Substitutions at the interface of a nanobody and a bacterial endonuclease

The starting design was a 119-residue nanobody modelled against an endonuclease from candidate-phylum bacteria. All structures and binding effects described here were computed, and would need experimental confirmation.

Target sequence, possibly a single domain: MYYVYVIKSVGEDWYYVGLTNNVNKRLHQHNLAQSTSTKAHSPFKLIYSKSFTDRMSARDYEKFLKIHSNKEKLIKSLQIAEVAKW

Starting binder sequence: QVQLVESGGGLVQAGGSLRLSCAASGSTFRAFQMGWYRQAPGKQRELVATILLLGSAYYADSVKGRFTISRDNAKNTVYLQMNSLKPEDTAVYYCRHEYQRGNIFSDYWGQGTQVTVSS

The predicted pose of the binder on its target:
């Protein structure tokens, strides 16, 4: 099982998109500042994950979310859904 | 309690088109993400397409250019327009709505609708 995830820095408006087979372990690594790409912005909380049965599909979706406009729309969609009623 | 109802499946000749619909009831919040998955006999359920509340859509490579996902937020409904259908598109199609409130994530699945594409 593979996961595309998004983490948000607790202290700032900074987000990271990643791919892993173990979200809990990877989040822990980020929060121990053990990832060069994110350590300057620790600590983090997980704000999104999506599971995939194969790595190629997960990688393809990760690439989709790493496109800036798609990442922004995901983040705003989550924020709007959190507070909005229909 | 969110309930999802799919419709629009059926039998179609290769090259044909179908339009799937999936309406949600019982929710007072917008789904931040809606999508379609499919499961062919003997295979795992796979993501076909997904669309965010603000409209960015993702498609699996096998359906790009042939399928279009859309959503009507006022009706809490997601659609899948399927064109140029192939026998390998034969599967049960499931809709999924994903919700978030604070730190609580929940998702709901429809019961599925059969799509059969004959050669």

Numbering runs sequentially along each chain, without an antibody scheme. Of the binder's three complementarity-determining regions (CDRs), CDR1 met target Tyr48, Tyr61, Leu78 and the C-terminal tail. CDR2 lay along a helical target surface that included Phe64, Lys73, Leu74 and Ser77, while CDR3 reached target Ile47 and Leu78. Target Lys50, on a strand, formed a salt bridge with binder Glu98 and a hydrogen bond with binder Tyr37, and lay near the positive charge of binder Arg96. Each new design was made from, and compared with, the best so far, called the parent sequence.

The substitution p.Gln33Asn shortened a CDR1 side chain that hydrogen-bonded to target Tyr48 and Tyr61. The predicted strength of binding shrank sharply. No reliable binding arrangement emerged, but asparagine, one methylene shorter, probably could not reach the tyrosines.

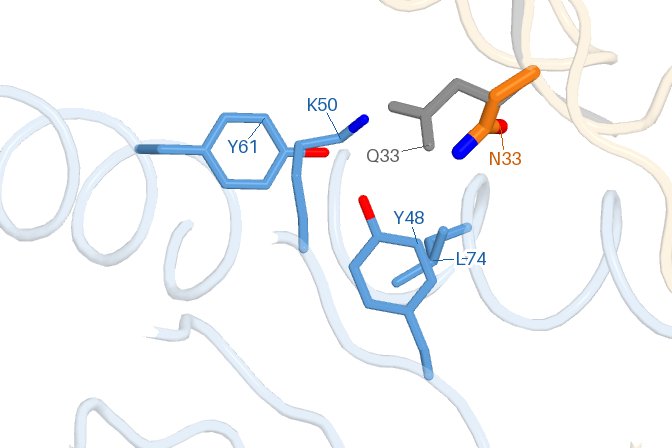
The p.Gln33Asn variant overlaid on the parent pose, with the old side chain gray, the new one orange, and target Tyr48, Lys50, Tyr61 and Leu74 blue. In every panel, a dashed line is a polar contact in that particular model; the discussion ignores those that don't recur across predictions.

In CDR2, p.Leu52Gly removed a side chain that rested against target Lys73 and Leu74. This was predicted to make the binder far inferior to the parent sequence. Its placement became uncertain; glycine presumably left the helix uncovered and the loop more flexible.

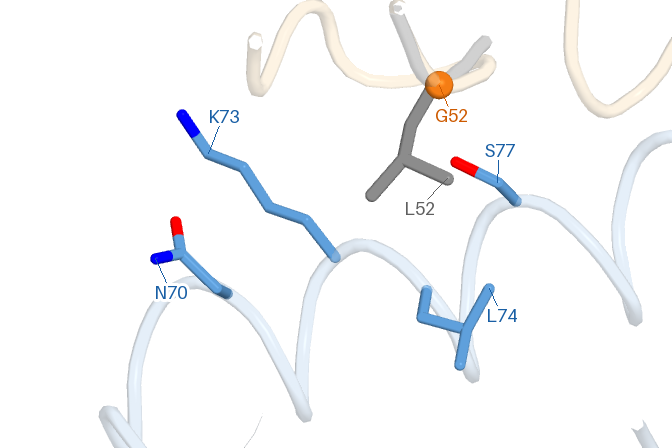
Overlay of p.Leu52Gly on the parent pose, near target Lys73 and Leu74.

The substitution p.Phe32Leu replaced a CDR1 ring lying against target Tyr48 and Leu78. The computed verdict was a severely impaired binder. No dependable complex was obtained, suggesting that a smaller, branched hydrophobic group could not replace a flat aromatic face.

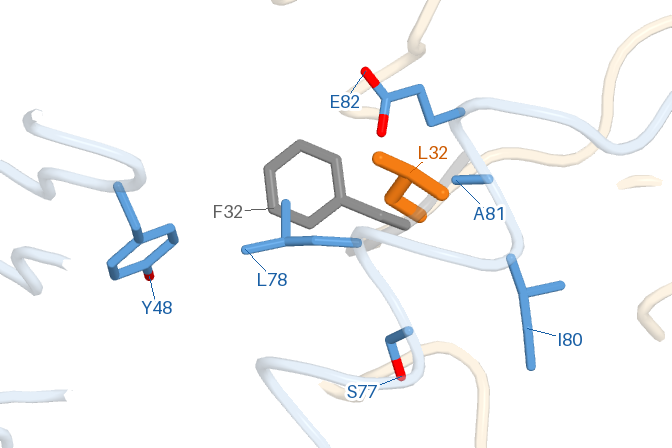
Overlay of p.Phe32Leu on the parent pose, near target Tyr48 and Leu78.

With p.Phe29Tyr, a hydroxyl was added to the CDR1 ring that touched Ala84 and Lys85 in the target's tail. Modelled binding strength fell steeply. The new contacts could not be established, although the hydroxyl may have lacked room or a hydrogen-bonding partner.

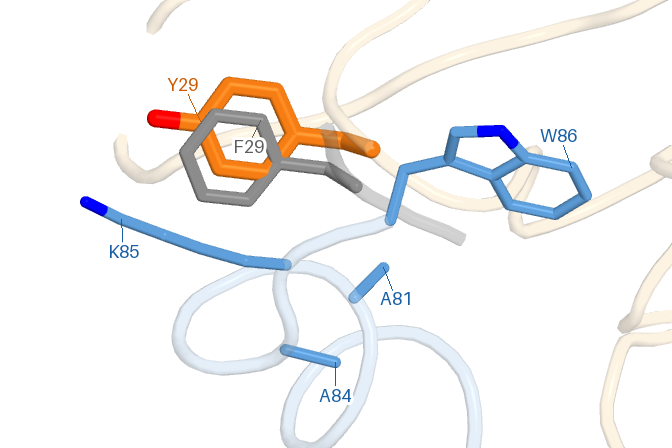
The p.Phe29Tyr site with target Ala81, Ala84, Lys85 and Trp86.

The substitution p.Phe32Tyr added a hydroxyl to the ring beside target Tyr48 and Leu78. The design was predicted to be superior to the parent sequence, and replaced it. Binder Tyr32 kept both contacts and also reached target Ser77. Tyrosine probably suited the site by preserving the aromatic face while extending toward a polar neighbour, though no new hydrogen bond was seen.

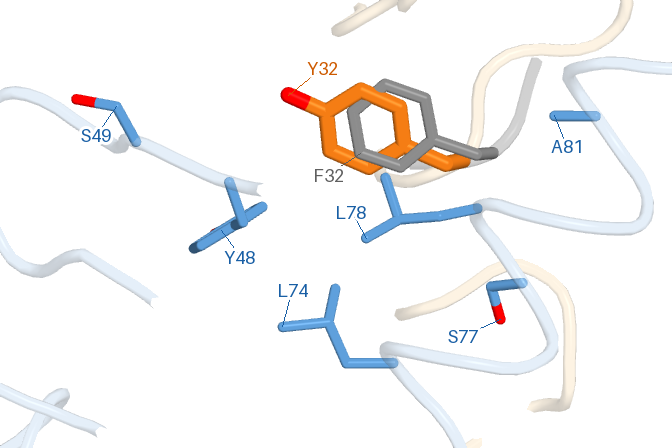
The p.Phe32Tyr site with target Tyr48, Ser77 and Leu78.

On this Tyr32 parent, p.Tyr58Leu + p.Arg101Lys changed a CDR2 ring contacting target Asp60, Tyr61 and Phe64, and a CDR3 arginine that grazed target Glu82. The prediction was a greatly impaired binder. It had no well-defined position on the target. Lost aromatic packing was a plausible cause, but the two substitutions were not separated.

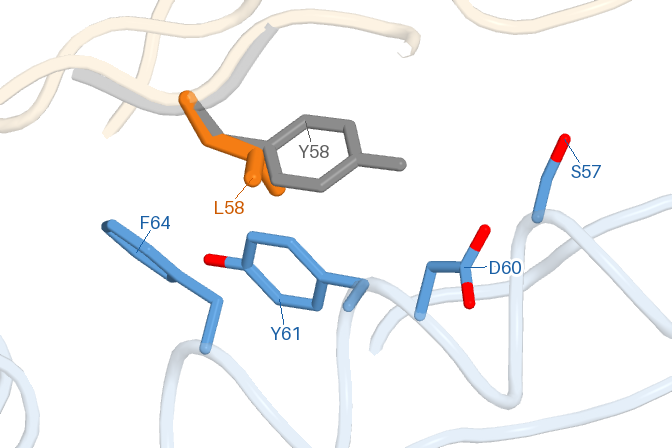
Overlay of p.Tyr58Leu on the parent pose, near target Asp60, Tyr61 and Phe64.

Next, p.Gln33Asn was applied to the Tyr32 parent, whose glutamine still bonded to target Tyr48 and Tyr61. Predicted binding strength again dropped sharply. The complex was again unresolved, consistent with a need for reach whichever ring sat next door.

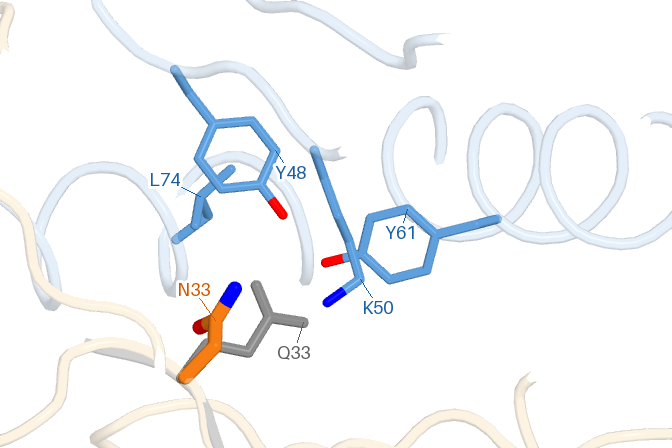
Overlay of p.Gln33Asn on the parent pose, near target Tyr48, Lys50 and Tyr61.

The substitution p.Tyr32Gly removed the ring touching target Tyr48, Ser77 and Leu78. The resulting binder was expected to be much inferior to its parent. It could not be placed reliably. Together with the leucine result, this implied that binder position 32 needed an aromatic side chain.

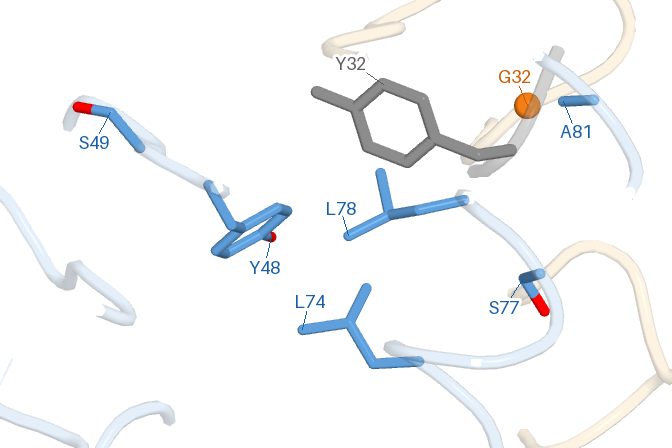
Overlay of p.Tyr32Gly on the parent pose, near target Tyr48, Ser77 and Leu78.

The pair p.Arg30Val + p.Leu52Gly altered a CDR1 arginine lying on target Trp86 and the leucine against target Lys73 and Leu74. The computed verdict was severe impairment. No trustworthy arrangement was found. Glycine at binder position 52 had already been damaging alone and might have sufficed here, so the valine's effect remained unknown.

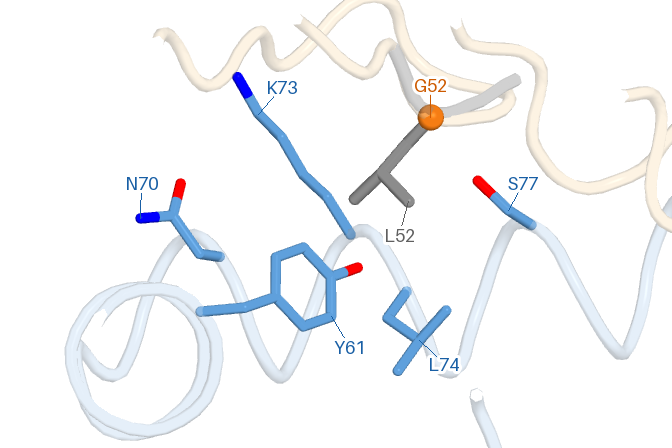
Overlay of p.Leu52Gly on the parent pose, near target Tyr61, Lys73 and Leu74.

In CDR3, p.Gly102Asn + p.Phe105Ile replaced a glycine whose backbone hydrogen-bonded to target Glu82 and a ring resting on target Ile47 and Tyr48. Modelled binding strength shrank greatly. The new interface could not be defined. Asparagine might have disturbed a turn that favored glycine, or the branched isoleucine might have fitted poorly, but neither was tested alone.

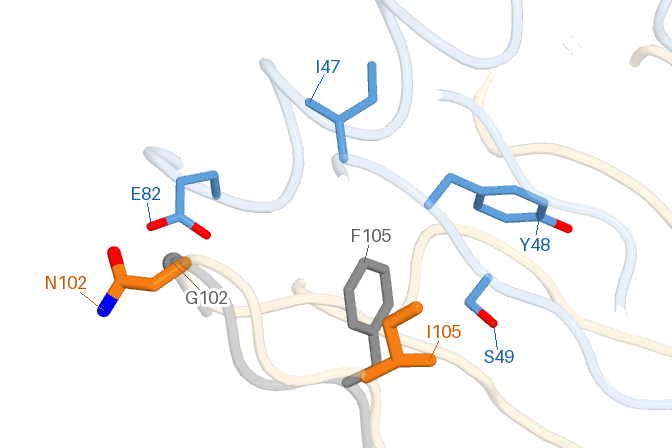
Overlay of p.Gly102Asn + p.Phe105Ile on the parent pose, near target Ile47, Tyr48, Ser49 and Glu82.

In p.Leu54Gly, the original CDR2 leucine touched target Lys73, Lys76 and Ile80, while its backbone hydrogen-bonded to target Ser77. The design was predicted to be far inferior to the parent sequence. The binding geometry became uncertain. Since glycine retains the backbone groups, lost side-chain packing or added loop flexibility was the likelier cause.

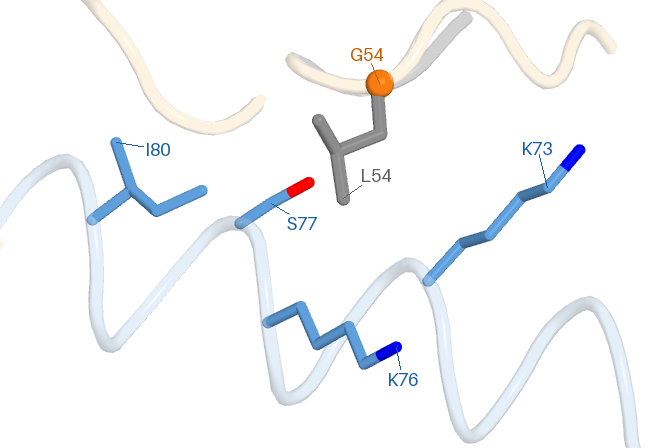
Overlay of p.Leu54Gly on the parent pose, near target Lys73, Lys76, Ser77 and Ile80.

The substitution p.Thr50Ile enlarged a CDR2 residue that only brushed target Lys50 and Tyr61. The computed verdict was an impaired binder. Isoleucine packed against both residues, and binder Phe105 gained contact with target Leu78, so the contacts alone did not explain the loss. Possibly a larger nonpolar group crowded the charged end of target Lys50 or shielded it from water.

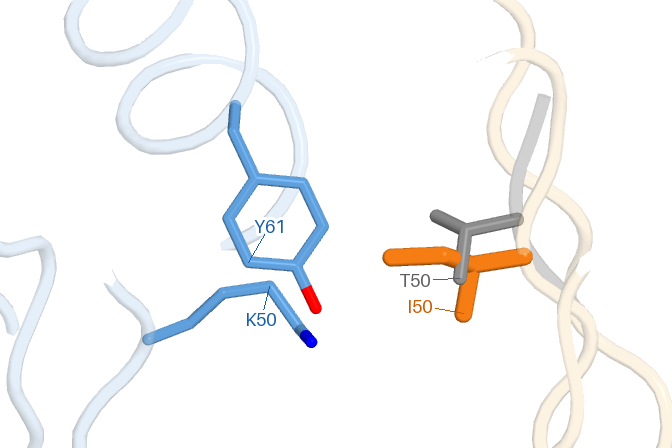
The p.Thr50Ile site with target Lys50 and Tyr61.

With p.Gln33Leu, a hydrocarbon side chain replaced the amide that bonded to target Tyr48 and Tyr61. The predicted strength of binding fell steeply. No convincing complex emerged. Leucine's side chain cannot form hydrogen bonds, which suggested that this position needed polarity as well as length.

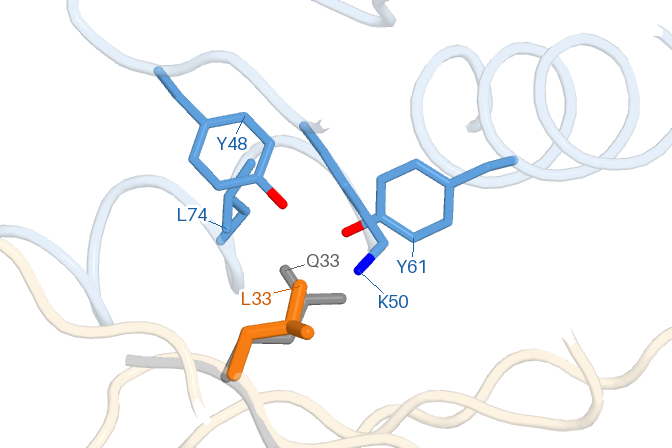
The p.Gln33Leu site with target Tyr48, Lys50, Tyr61 and Leu74.

The CDR2 pair p.Leu54His + p.Ser56Pro changed the leucine lying along target Lys73, Lys76, Ser77 and Ile80, and a serine hydrogen-bonded to target Asn70. The binder was expected to be much inferior to its parent. Histidine merely grazed target Ser77 and Ile80, without the earlier backbone hydrogen bond. Proline touched target Phe64, Asn70 and Lys73 but lacked the serine's hydrogen bond. Either loss could have contributed, as could proline's constraint on the loop.

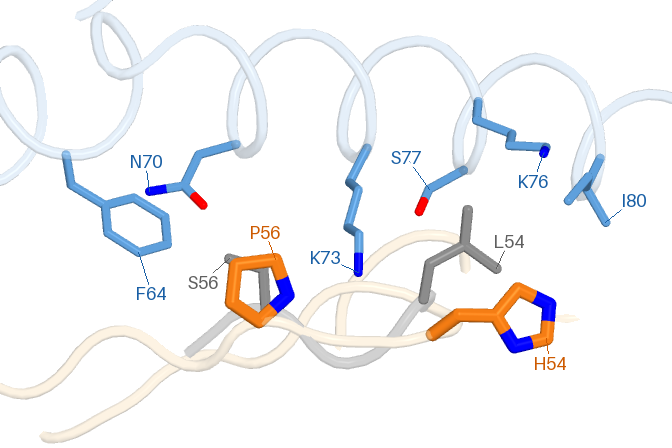
The p.Leu54His + p.Ser56Pro sites with target Phe64, Asn70, Lys73, Lys76, Ser77 and Ile80.

The single substitution p.Ser56Leu also removed the hydroxyl that bonded to target Asn70. The prediction was an impaired binder. Leucine lay against target Phe64, Asn70 and Lys73, and binder Gln33, Leu47 and Leu54 gained packing elsewhere. However, the hydrogen bond to target Asn70 disappeared, as did the backbone hydrogen bond from binder Leu53 to target Ser77 and the contact of binder Phe29 with target Lys85. The larger side chain probably shifted the binder, at a cost that the extra packing did not repay.

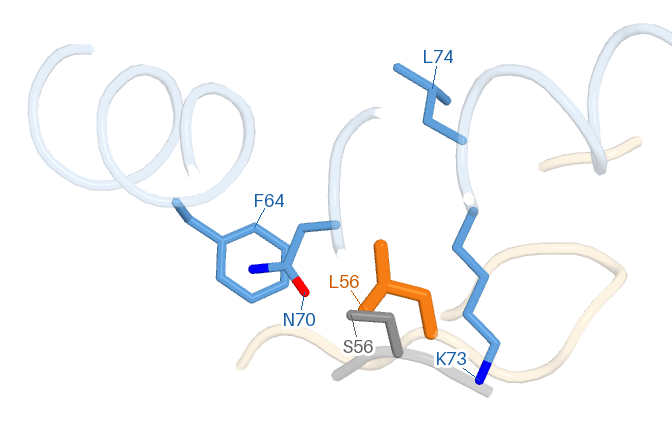
The p.Ser56Leu site with target Phe64, Asn70, Lys73 and Leu74.

The substitution p.Gln33Glu put a negative charge on the side chain that bonded to target Tyr48 and Tyr61. The predicted strength of binding grew, and this design, carrying Tyr32 and Glu33, became the parent sequence. Glutamate kept the hydrogen bond to target Tyr48 and exchanged the one to Tyr61 for a salt bridge with target Lys50. Unlike asparagine or leucine, it preserved both the length and the polarity of glutamine, and its charge probably suited a lysine held close to binder Arg96.

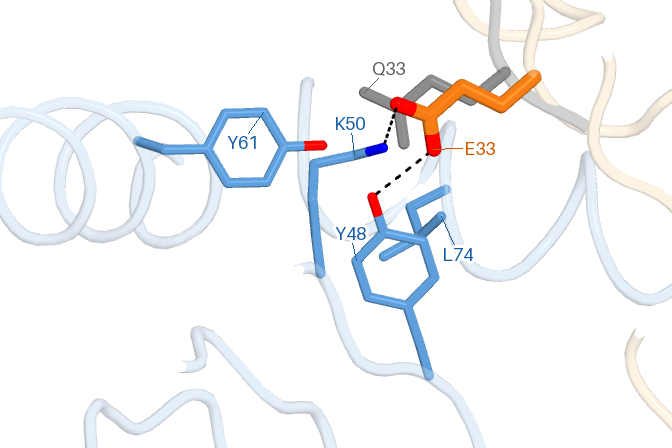
The p.Gln33Glu site with target Tyr48, Lys50, Tyr61 and Leu74.

On that parent, p.Leu52Phe + p.Phe105Leu enlarged the CDR2 residue against target Lys73 and Leu74, and removed the CDR3 ring from target Ile47 and Tyr48. The design was predicted to be superior, and both substitutions were carried forward. Binder Phe52 retained the leucine's contacts and extended to target Phe64 and Leu65, whereas Leu105 made only glancing contacts. Elsewhere, binder Gln100 gained a hydrogen bond to the backbone of target Leu78. Binder Leu54 shifted its packing from target Lys73 to Ser77, Ser56 settled against target Asn70, and Tyr58 lost contact with target Asp60. Better filling of the hydrophobic helical surface was a plausible explanation, but the gain could be assigned only to the pair.

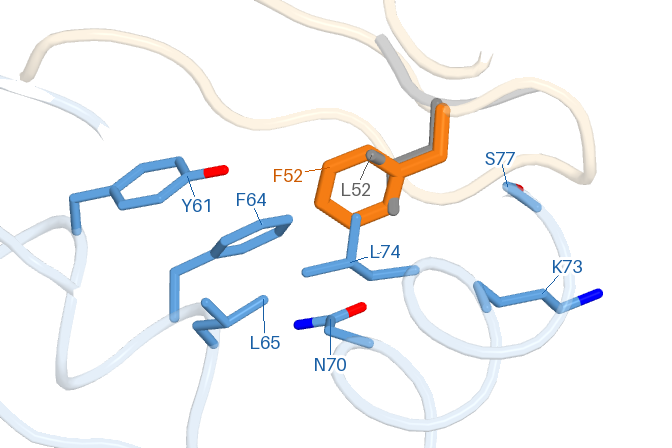
The p.Leu52Phe site with target Phe64, Leu65, Lys73 and Leu74.

The substitution p.Tyr58Asn put a small amide in place of the CDR2 ring lying against target Tyr61 and Phe64. The computed verdict was a severely impaired binder. Its position on the target could not be settled. Asparagine presumably could not cover the aromatic patch, a reading consistent with the earlier paired design that had leucine here.

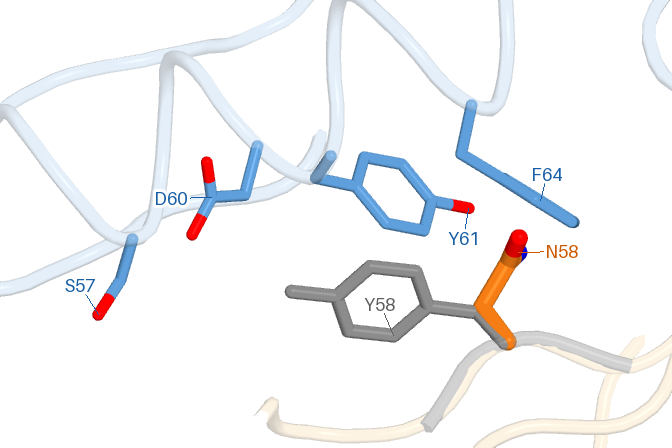
Overlay of p.Tyr58Asn on the parent pose, near target Asp60, Tyr61 and Phe64.

The best design overall carried p.Phe32Tyr + p.Gln33Glu + p.Leu52Phe + p.Phe105Leu. It was predicted to be far superior to the starting design, and its modelled interface was well defined.

Final binder sequence: QVQLVESGGGLVQAGGSLRLSCAASGSTFRAYEMGWYRQAPGKQRELVATIFLLGSAYYADSVKGRFTISRDNAKNTVYLQMNSLKPEDTAVYYCRHEYQRGNILSDYWGQGTQVTVSS

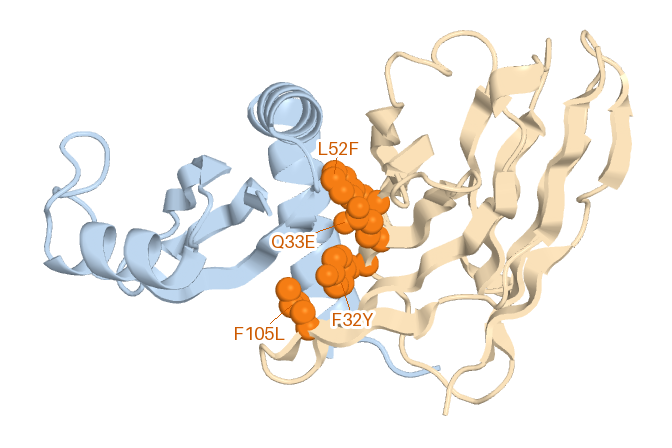
The whole final complex, with the target pale blue, the binder pale orange, and the side chains that differ from the start as orange spheres.

For this target, the predictions favor an interface carried largely by CDR1 and CDR2. They favor an aromatic ring at binder position 32, preferably tyrosine, against target Tyr48, Ser77 and Leu78, and a long polar side chain at position 33, preferably glutamate, to join binder Tyr37 and Glu98 around target Lys50. Along the helices they favor a bulky hydrophobic residue at binder position 52, leucine at 54, a small hydrogen-bonding residue at 56 facing target Asn70, and tyrosine at 58 over target Tyr61 and Phe64. Phenylalanine at 52 is supported only together with leucine at 105.

The predictions disfavor glycine at binder positions 32, 52 and 54, loss of the ring at 32 or 58, a shorter or nonpolar side chain at 33, and a hydroxyl on Phe29. They also disfavor larger hydrophobic residues in place of binder Thr50 and Ser56, where added contact came with weaker predicted binding.